Mutating a nanobody against a Sulfobacillus DUF6504 protein

The target was a DUF6504 domain-containing protein from Sulfobacillus: MDFYSELEDQSKSLVKVELKDRVPYRFWWHGQFHKIIRIIDYWRDVSEWWRGEPELWFWRVLTENQGVYELVCYPQSNQWWIYRVYD

The starting nanobody, numbered sequentially along its chain, was: QVQLVESGGGLVQPGGSLRLSCAASGFSEDDADLYTLGWFRQAPGQGLEAVAAIMGSGSRAYYADSVKGRFTISRDNSKNTLYLQMNSLRAEDTAVYYCAAVRAGGPLGIGYWDYWGQGTLVTVSS

Every structure and every verdict on binding here came from computation, not from experiment.

Round 1 made M55R in CDR2, and predicted affinity fell sharply. The methionine had rested against target Y42, and with arginine the nanobody could not be placed reliably. A charged group was probably a poor substitute for a nonpolar one beside that ring. The starting design remained the current lead.

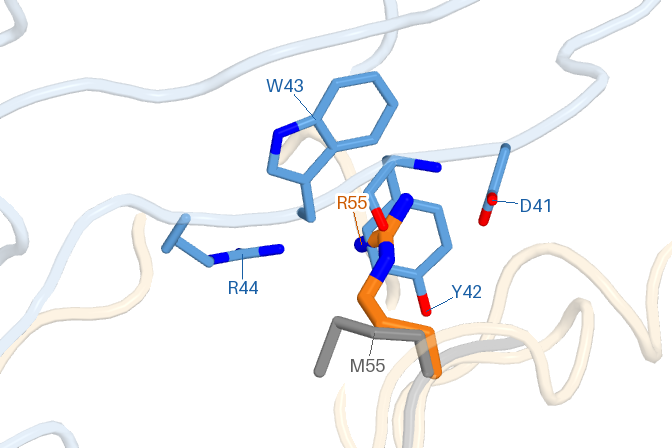
M55R, laid onto the earlier pose, near target D41, Y42, W43 and R44, with the old side chain gray, the new one orange and target residues blue. In every panel, a dashed line is a polar contact in that particular model; the text counts only contacts that most of the models share.

In round 2, S59G in CDR2 was predicted to be harmless but no improvement, and it was not kept. The serine's hydrogen bond to target D41 disappeared, as did the one from binder S57, which suggested that these bonds contributed little.

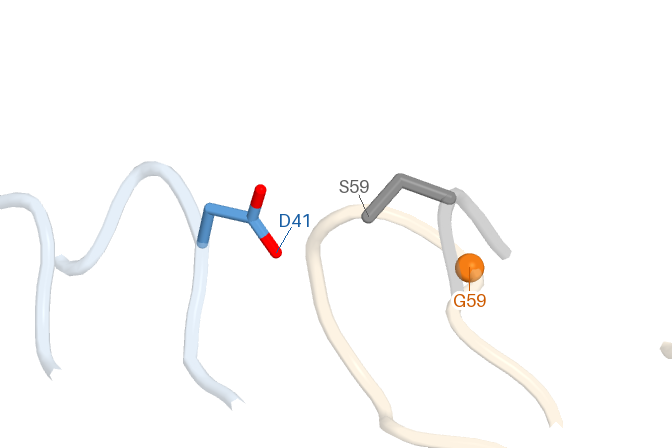
S59G beside target D41.

Round 3 tried L108E in CDR3 and gave a poorer predicted binder, which was dropped. Leucine had lain against target R44 and W49. A glutamate might in principle have paired with the arginine, but no dependable pose emerged, so the site seemed to prefer nonpolar contact.

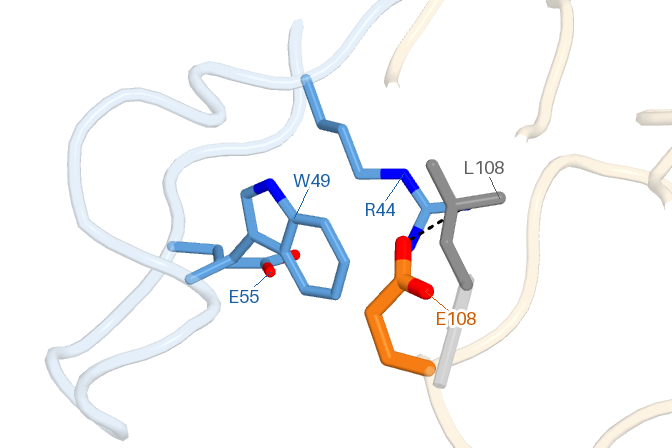
L108E among target R44, W49 and E55.

With S57P+D114E in round 4, predicted affinity rose, and the pair entered the current lead. In CDR2, proline exchanged a hydrogen bond to target D41 for packing against D41 and Y42. In CDR3, the longer glutamate preserved the salt bridge to target R22, while binder I110 gained a main-chain hydrogen bond with target W50. Either a stiffer loop or a longer acid could have helped, and this round did not separate them.

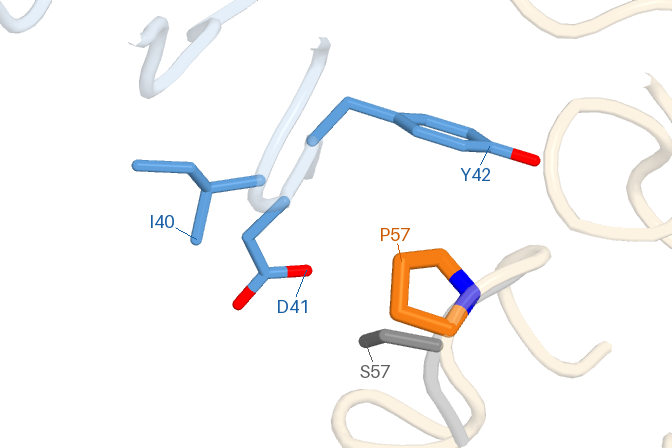
S57P next to target I40, D41 and Y42.

Round 5's mutation, G58A in CDR2, was predicted to be harmful and was discarded. Glycine had made no consistent contact, and alanine only grazed target D41. Binder S59 and Y63 lost their hydrogen bonds to target D41 and W49, and binder D65 and R103 came near like charges on target E48 and R22. Although binder M55 gained contact with target R44, the added methyl appeared to disturb the wider fit.

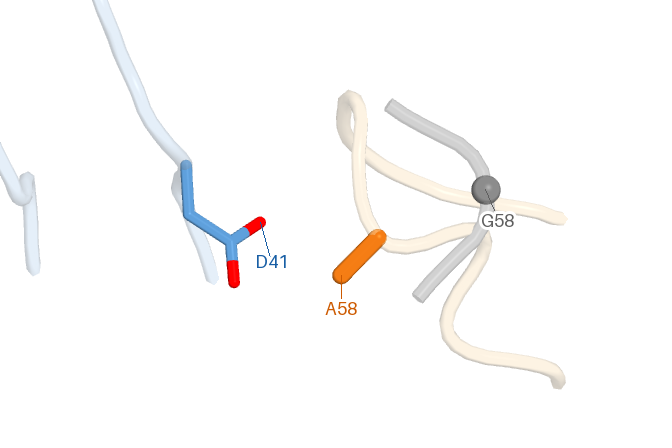
G58A beside target D41.

Round 6 introduced R103W in CDR3, and this much better predicted binder became the current lead. Arginine had leaned on target D21 and formed a salt bridge with it. Tryptophan gave that up, kept the hydrogen bond to the D21 backbone, and settled against target R22 and V23. A broad, neutral ring probably suited this patch because it could cover the valine and the arginine's side chain without bringing in another positive charge.

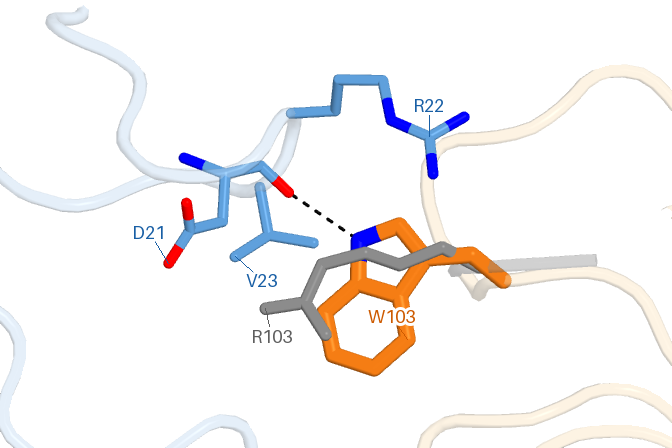
R103W with target D21, R22 and V23.

Y62W+A104Y followed in round 7, and predicted affinity fell steeply. Binder Y62 in CDR2 had hydrogen-bonded to the backbone of target R44 and touched V46 and W49. Binder A104 in CDR3 had fitted against target Y42 and W59, with its backbone bonded to R44. The variant had no reliable pose and was set aside. Crowding was plausible, though either mutation could have caused it.

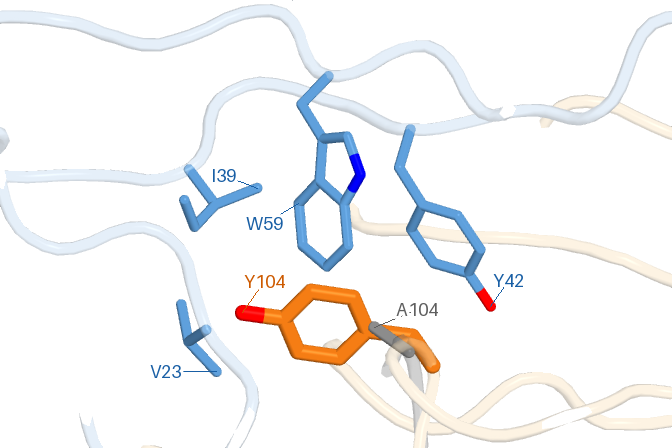
A104Y among target V23, I39, Y42 and W59.

In round 8, A104F+G106E in CDR3 gave a far poorer predicted binder, leaving the current lead unchanged. Both original residues had made backbone hydrogen bonds to target R44, and the new complex was too uncertain to interpret. A second setback with a ring at binder position 104 hinted at little room beside target Y42 and W59, but neither ring was tested alone.

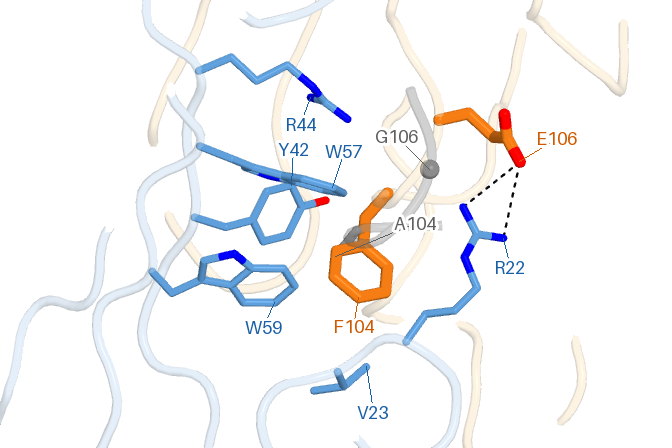
A104F+G106E with target R22, V23, Y42, R44, W57 and W59.

Round 9 combined D33E+G106S, which was predicted to be helpful and was carried forward. Serine retained the backbone bond to target R44 and added a hydrogen bond to target R22. In CDR1, D33 had only brushed target Y42, and E33 brushed both R38 and Y42. The small hydroxyl offered the more obvious explanation, although a share for the glutamate could not be excluded.

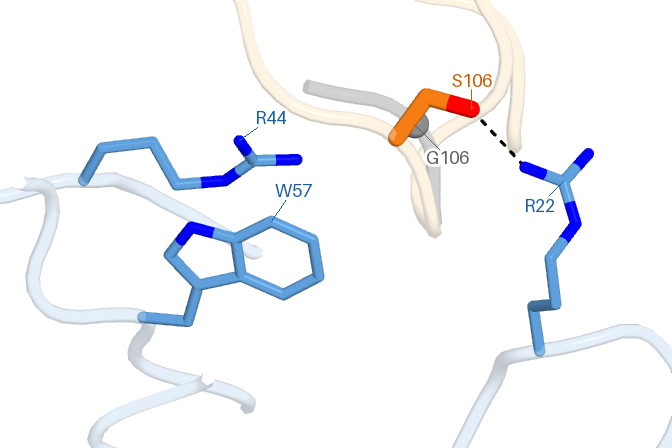
G106S near target R22, R44 and W57.

In round 10, L34V+G109D sent predicted affinity far down, and neither mutation was retained. Binder L34 in CDR1 had contacted target I39, and G109 in CDR3 had paired its backbone with that of target W49. No trustworthy pose remained. The shorter valine may have failed to reach its partner, or aspartate may have upset a backbone shape that glycine allowed.

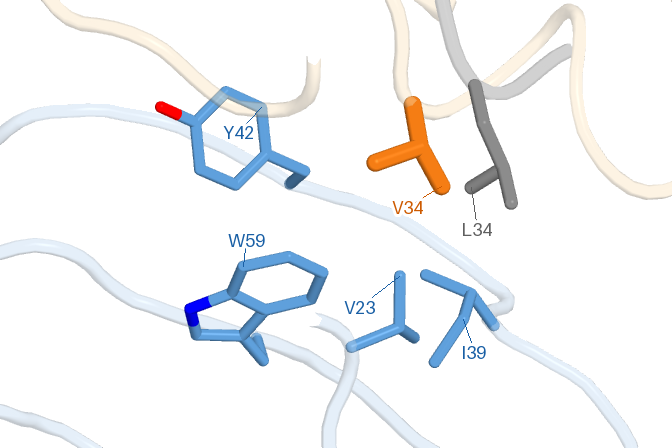
L34V with target V23, I39, Y42 and W59.

Round 11 tested G56I+G105W, a pair predicted to be very harmful and not adopted. The backbone of G56 in CDR2 had bonded to target Y42, while G105 in CDR3 had lightly touched target R22, V23, W57 and W59. With both enlarged, the nanobody found no convincing position, perhaps because one or both glycines lay too close to the target to accept such bulk.

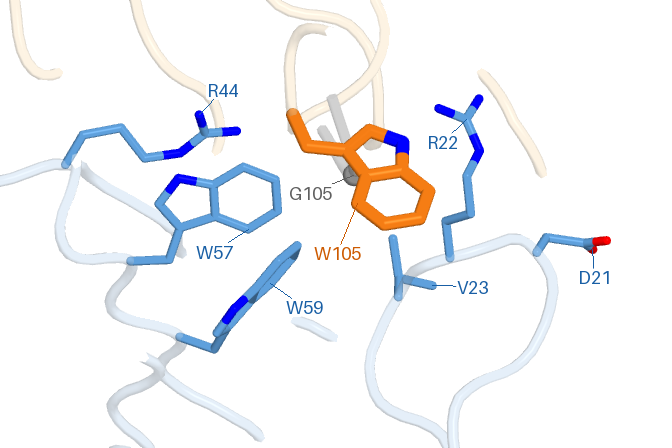
G105W, laid onto the earlier pose, among target D21, R22, V23, R44, W57 and W59.

S59G+W103R, in round 12, was a much poorer predicted binder than the current lead and was rejected. Arginine recovered the salt bridge to target D21, but lost the packing on R22 and V23 and put its charge close to R22. Glycine again lost the bond to target D41. Binder P57 and G58 picked up contacts with target I40 and D41, while binder L108 and I110 lost backbone bonds to target E55 and W50. Since S59G alone had been neutral earlier, removing the tryptophan was the likelier cause.

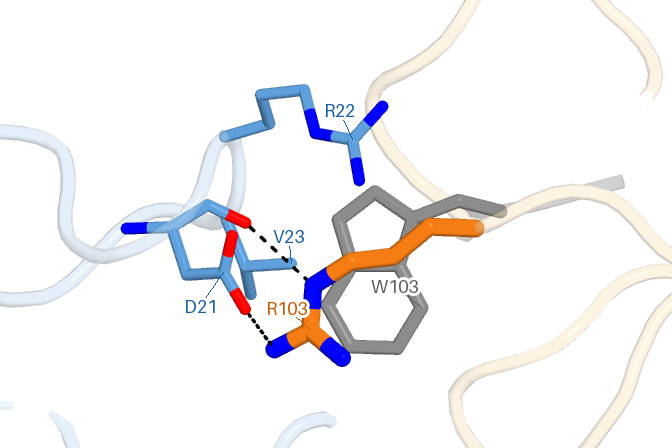
W103R with target D21, R22 and V23.

Round 13 made G105A alone, and predicted affinity fell, so the glycine stayed. Alanine turned glancing contacts into packing against target R22 and W59, and binder P107 reached target E53. However, binder S106 lost its bond to target R22, and binder M55 and A64 came away from target W43 and W50. Even a methyl seemed enough to shift the interface here.

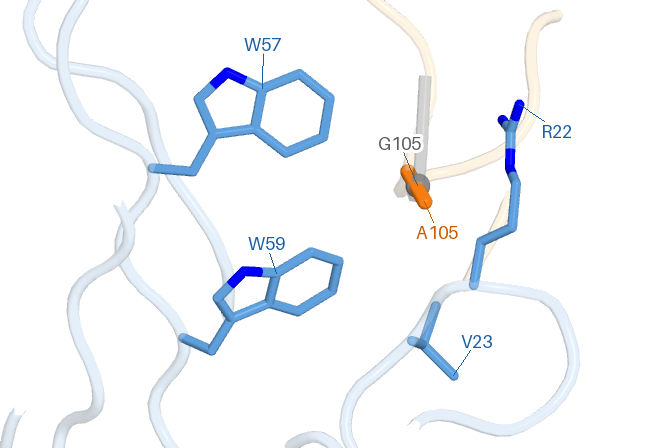
G105A among target R22, V23, W57 and W59.

In round 14, Y35R+P107V was predicted to be strongly harmful and went no further. Y35 in CDR1 had merely skimmed target Y42, whereas P107 in CDR3 had sat against target W57. The variant's placement was uncertain. Losing proline may have loosened the loop, or the tyrosine may have been supporting the nanobody's own structure.

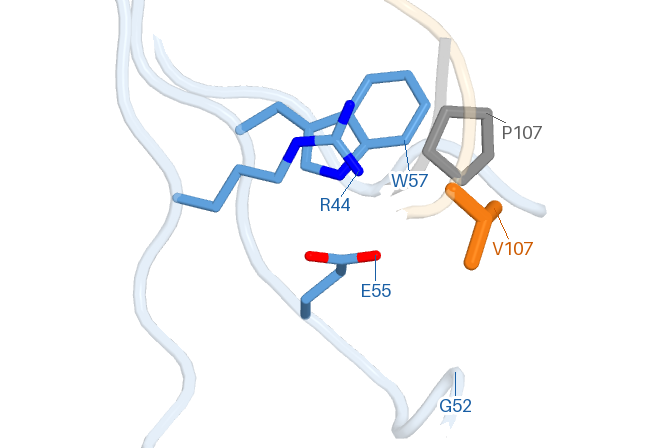
P107V near target R44, G52, E55 and W57.

Round 15 brought W113L in CDR3 and a large fall in predicted affinity, so the current lead stood. Tryptophan had made only slight contact with target W49, and leucine made no lasting contact, a difference too small to explain the result. Elsewhere, binder L108 lost its packing on target R44 and its backbone bond to E55, binder A64 left target W50, and binder P107 and Y112 met target G52. The tryptophan may have braced CDR3 from within.

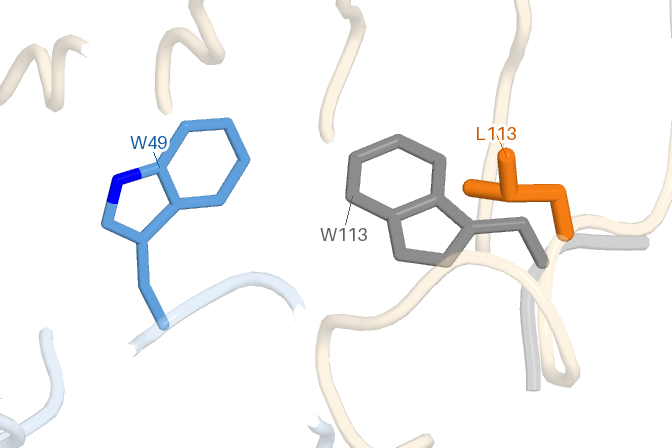
W113L beside target W49.

Round 16 paired E33Y+W103R and produced a far poorer predicted binder, which was not kept. Tyrosine engaged the target more than glutamate had, lying against R38 and I39 and bonding to the I39 backbone. Arginine regained its salt bridge to target D21, but lost V23 and again brought positive charge near R22. Binder M55, A64 and L108 also lost interactions with target W43, W50 and E55, respectively. Given round 6, the reversal at 103 probably outweighed anything the tyrosine offered.

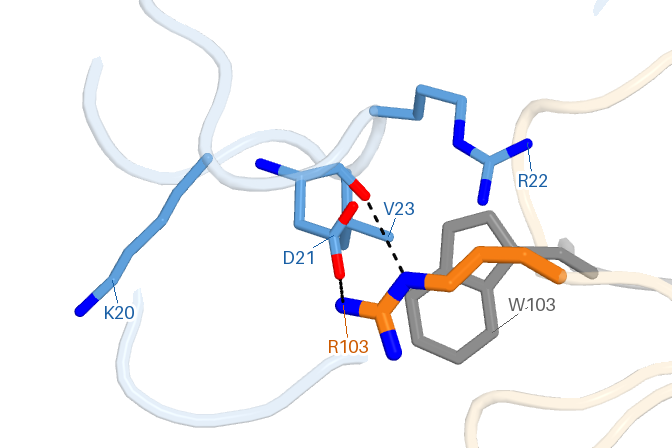
W103R with target K20, D21, R22 and V23.

With T36K+Y62E in round 17, predicted affinity fell heavily, and both were discarded. T36 in CDR1 had held target Y42 through backbone and side-chain hydrogen bonds, and binder Y62 had bonded to the target R44 backbone while resting on W49. No credible pose was found. Long charged side chains may have been ill suited to these aromatic surroundings, though their separate effects were unknown.

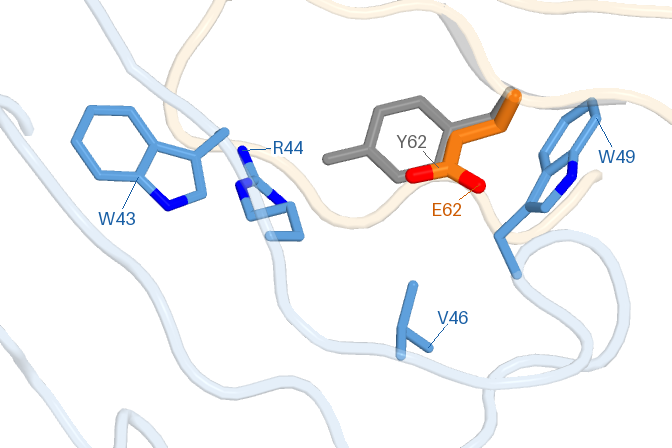
Y62E, laid onto the earlier pose, near target W43, R44, V46 and W49.

In round 18, E29D+P57S left predicted affinity essentially unchanged, and the current lead was retained. Neither acid at CDR1 position 29 made persistent contact. Serine traded proline's packing on target D41 and Y42 for a hydrogen bond to D41, and binder Y62 regained target V46. Proline therefore looked dispensable, which hinted, without proving it, that D114E had mattered in round 4.

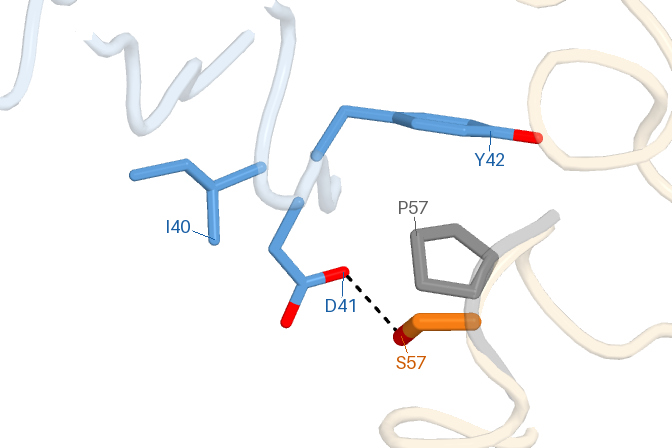
P57S next to target I40, D41 and Y42.

The best design overall carried D33E+S57P+R103W+G106S+D114E and was a far better predicted binder than the start, with a confidently modelled interface: QVQLVESGGGLVQPGGSLRLSCAASGFSEDDAELYTLGWFRQAPGQGLEAVAAIMGPGSRAYYADSVKGRFTISRDNSKNTLYLQMNSLRAEDTAVYYCAAVWAGSPLGIGYWEYWGQGTLVTVSS

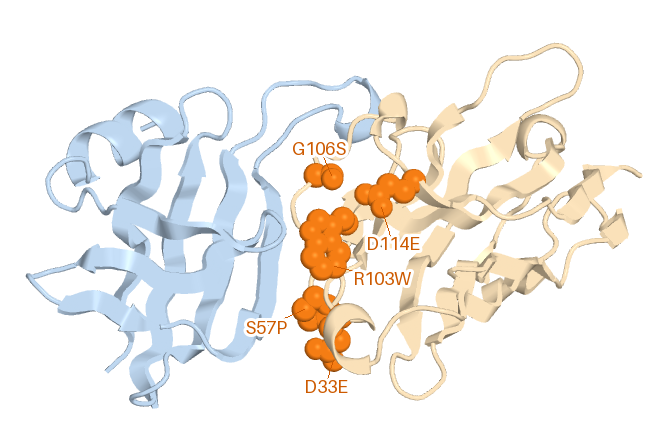
The whole final complex, with the target pale blue, the binder pale orange and the side chains that differ from the start as orange spheres.

Taken together, the predictions favored a CDR3 that fitted closely against the target. The clearest preference was for tryptophan over arginine at binder 103, covering target R22 and V23 even at the cost of a salt bridge. They also favored glycine at 105, leucine at 108 against target R44 and W49, and tryptophan at 113, probably as a brace. On evidence from paired mutations only, they favored a small alanine at 104, proline at 107 against target W57, glycine at 109 along the target W49 backbone, and serine at 106 and glutamate at 114 as polar partners for target R22.

Outside CDR3, the favored design kept nonpolar binder L34 and M55 on target I39 and Y42, the hydrogen bonds from binder T36 and G56 to target Y42, and aromatic binder Y62 on target W49. Of these, only M55 was tested alone. Binder positions 29, 57 and 59 tolerated the modest changes tried. The predictions argued against arginine at binder 55 or 103, an acid at 108, and added bulk at glycines 58 and 105 and probably at 104, even where the larger side chain made new contacts.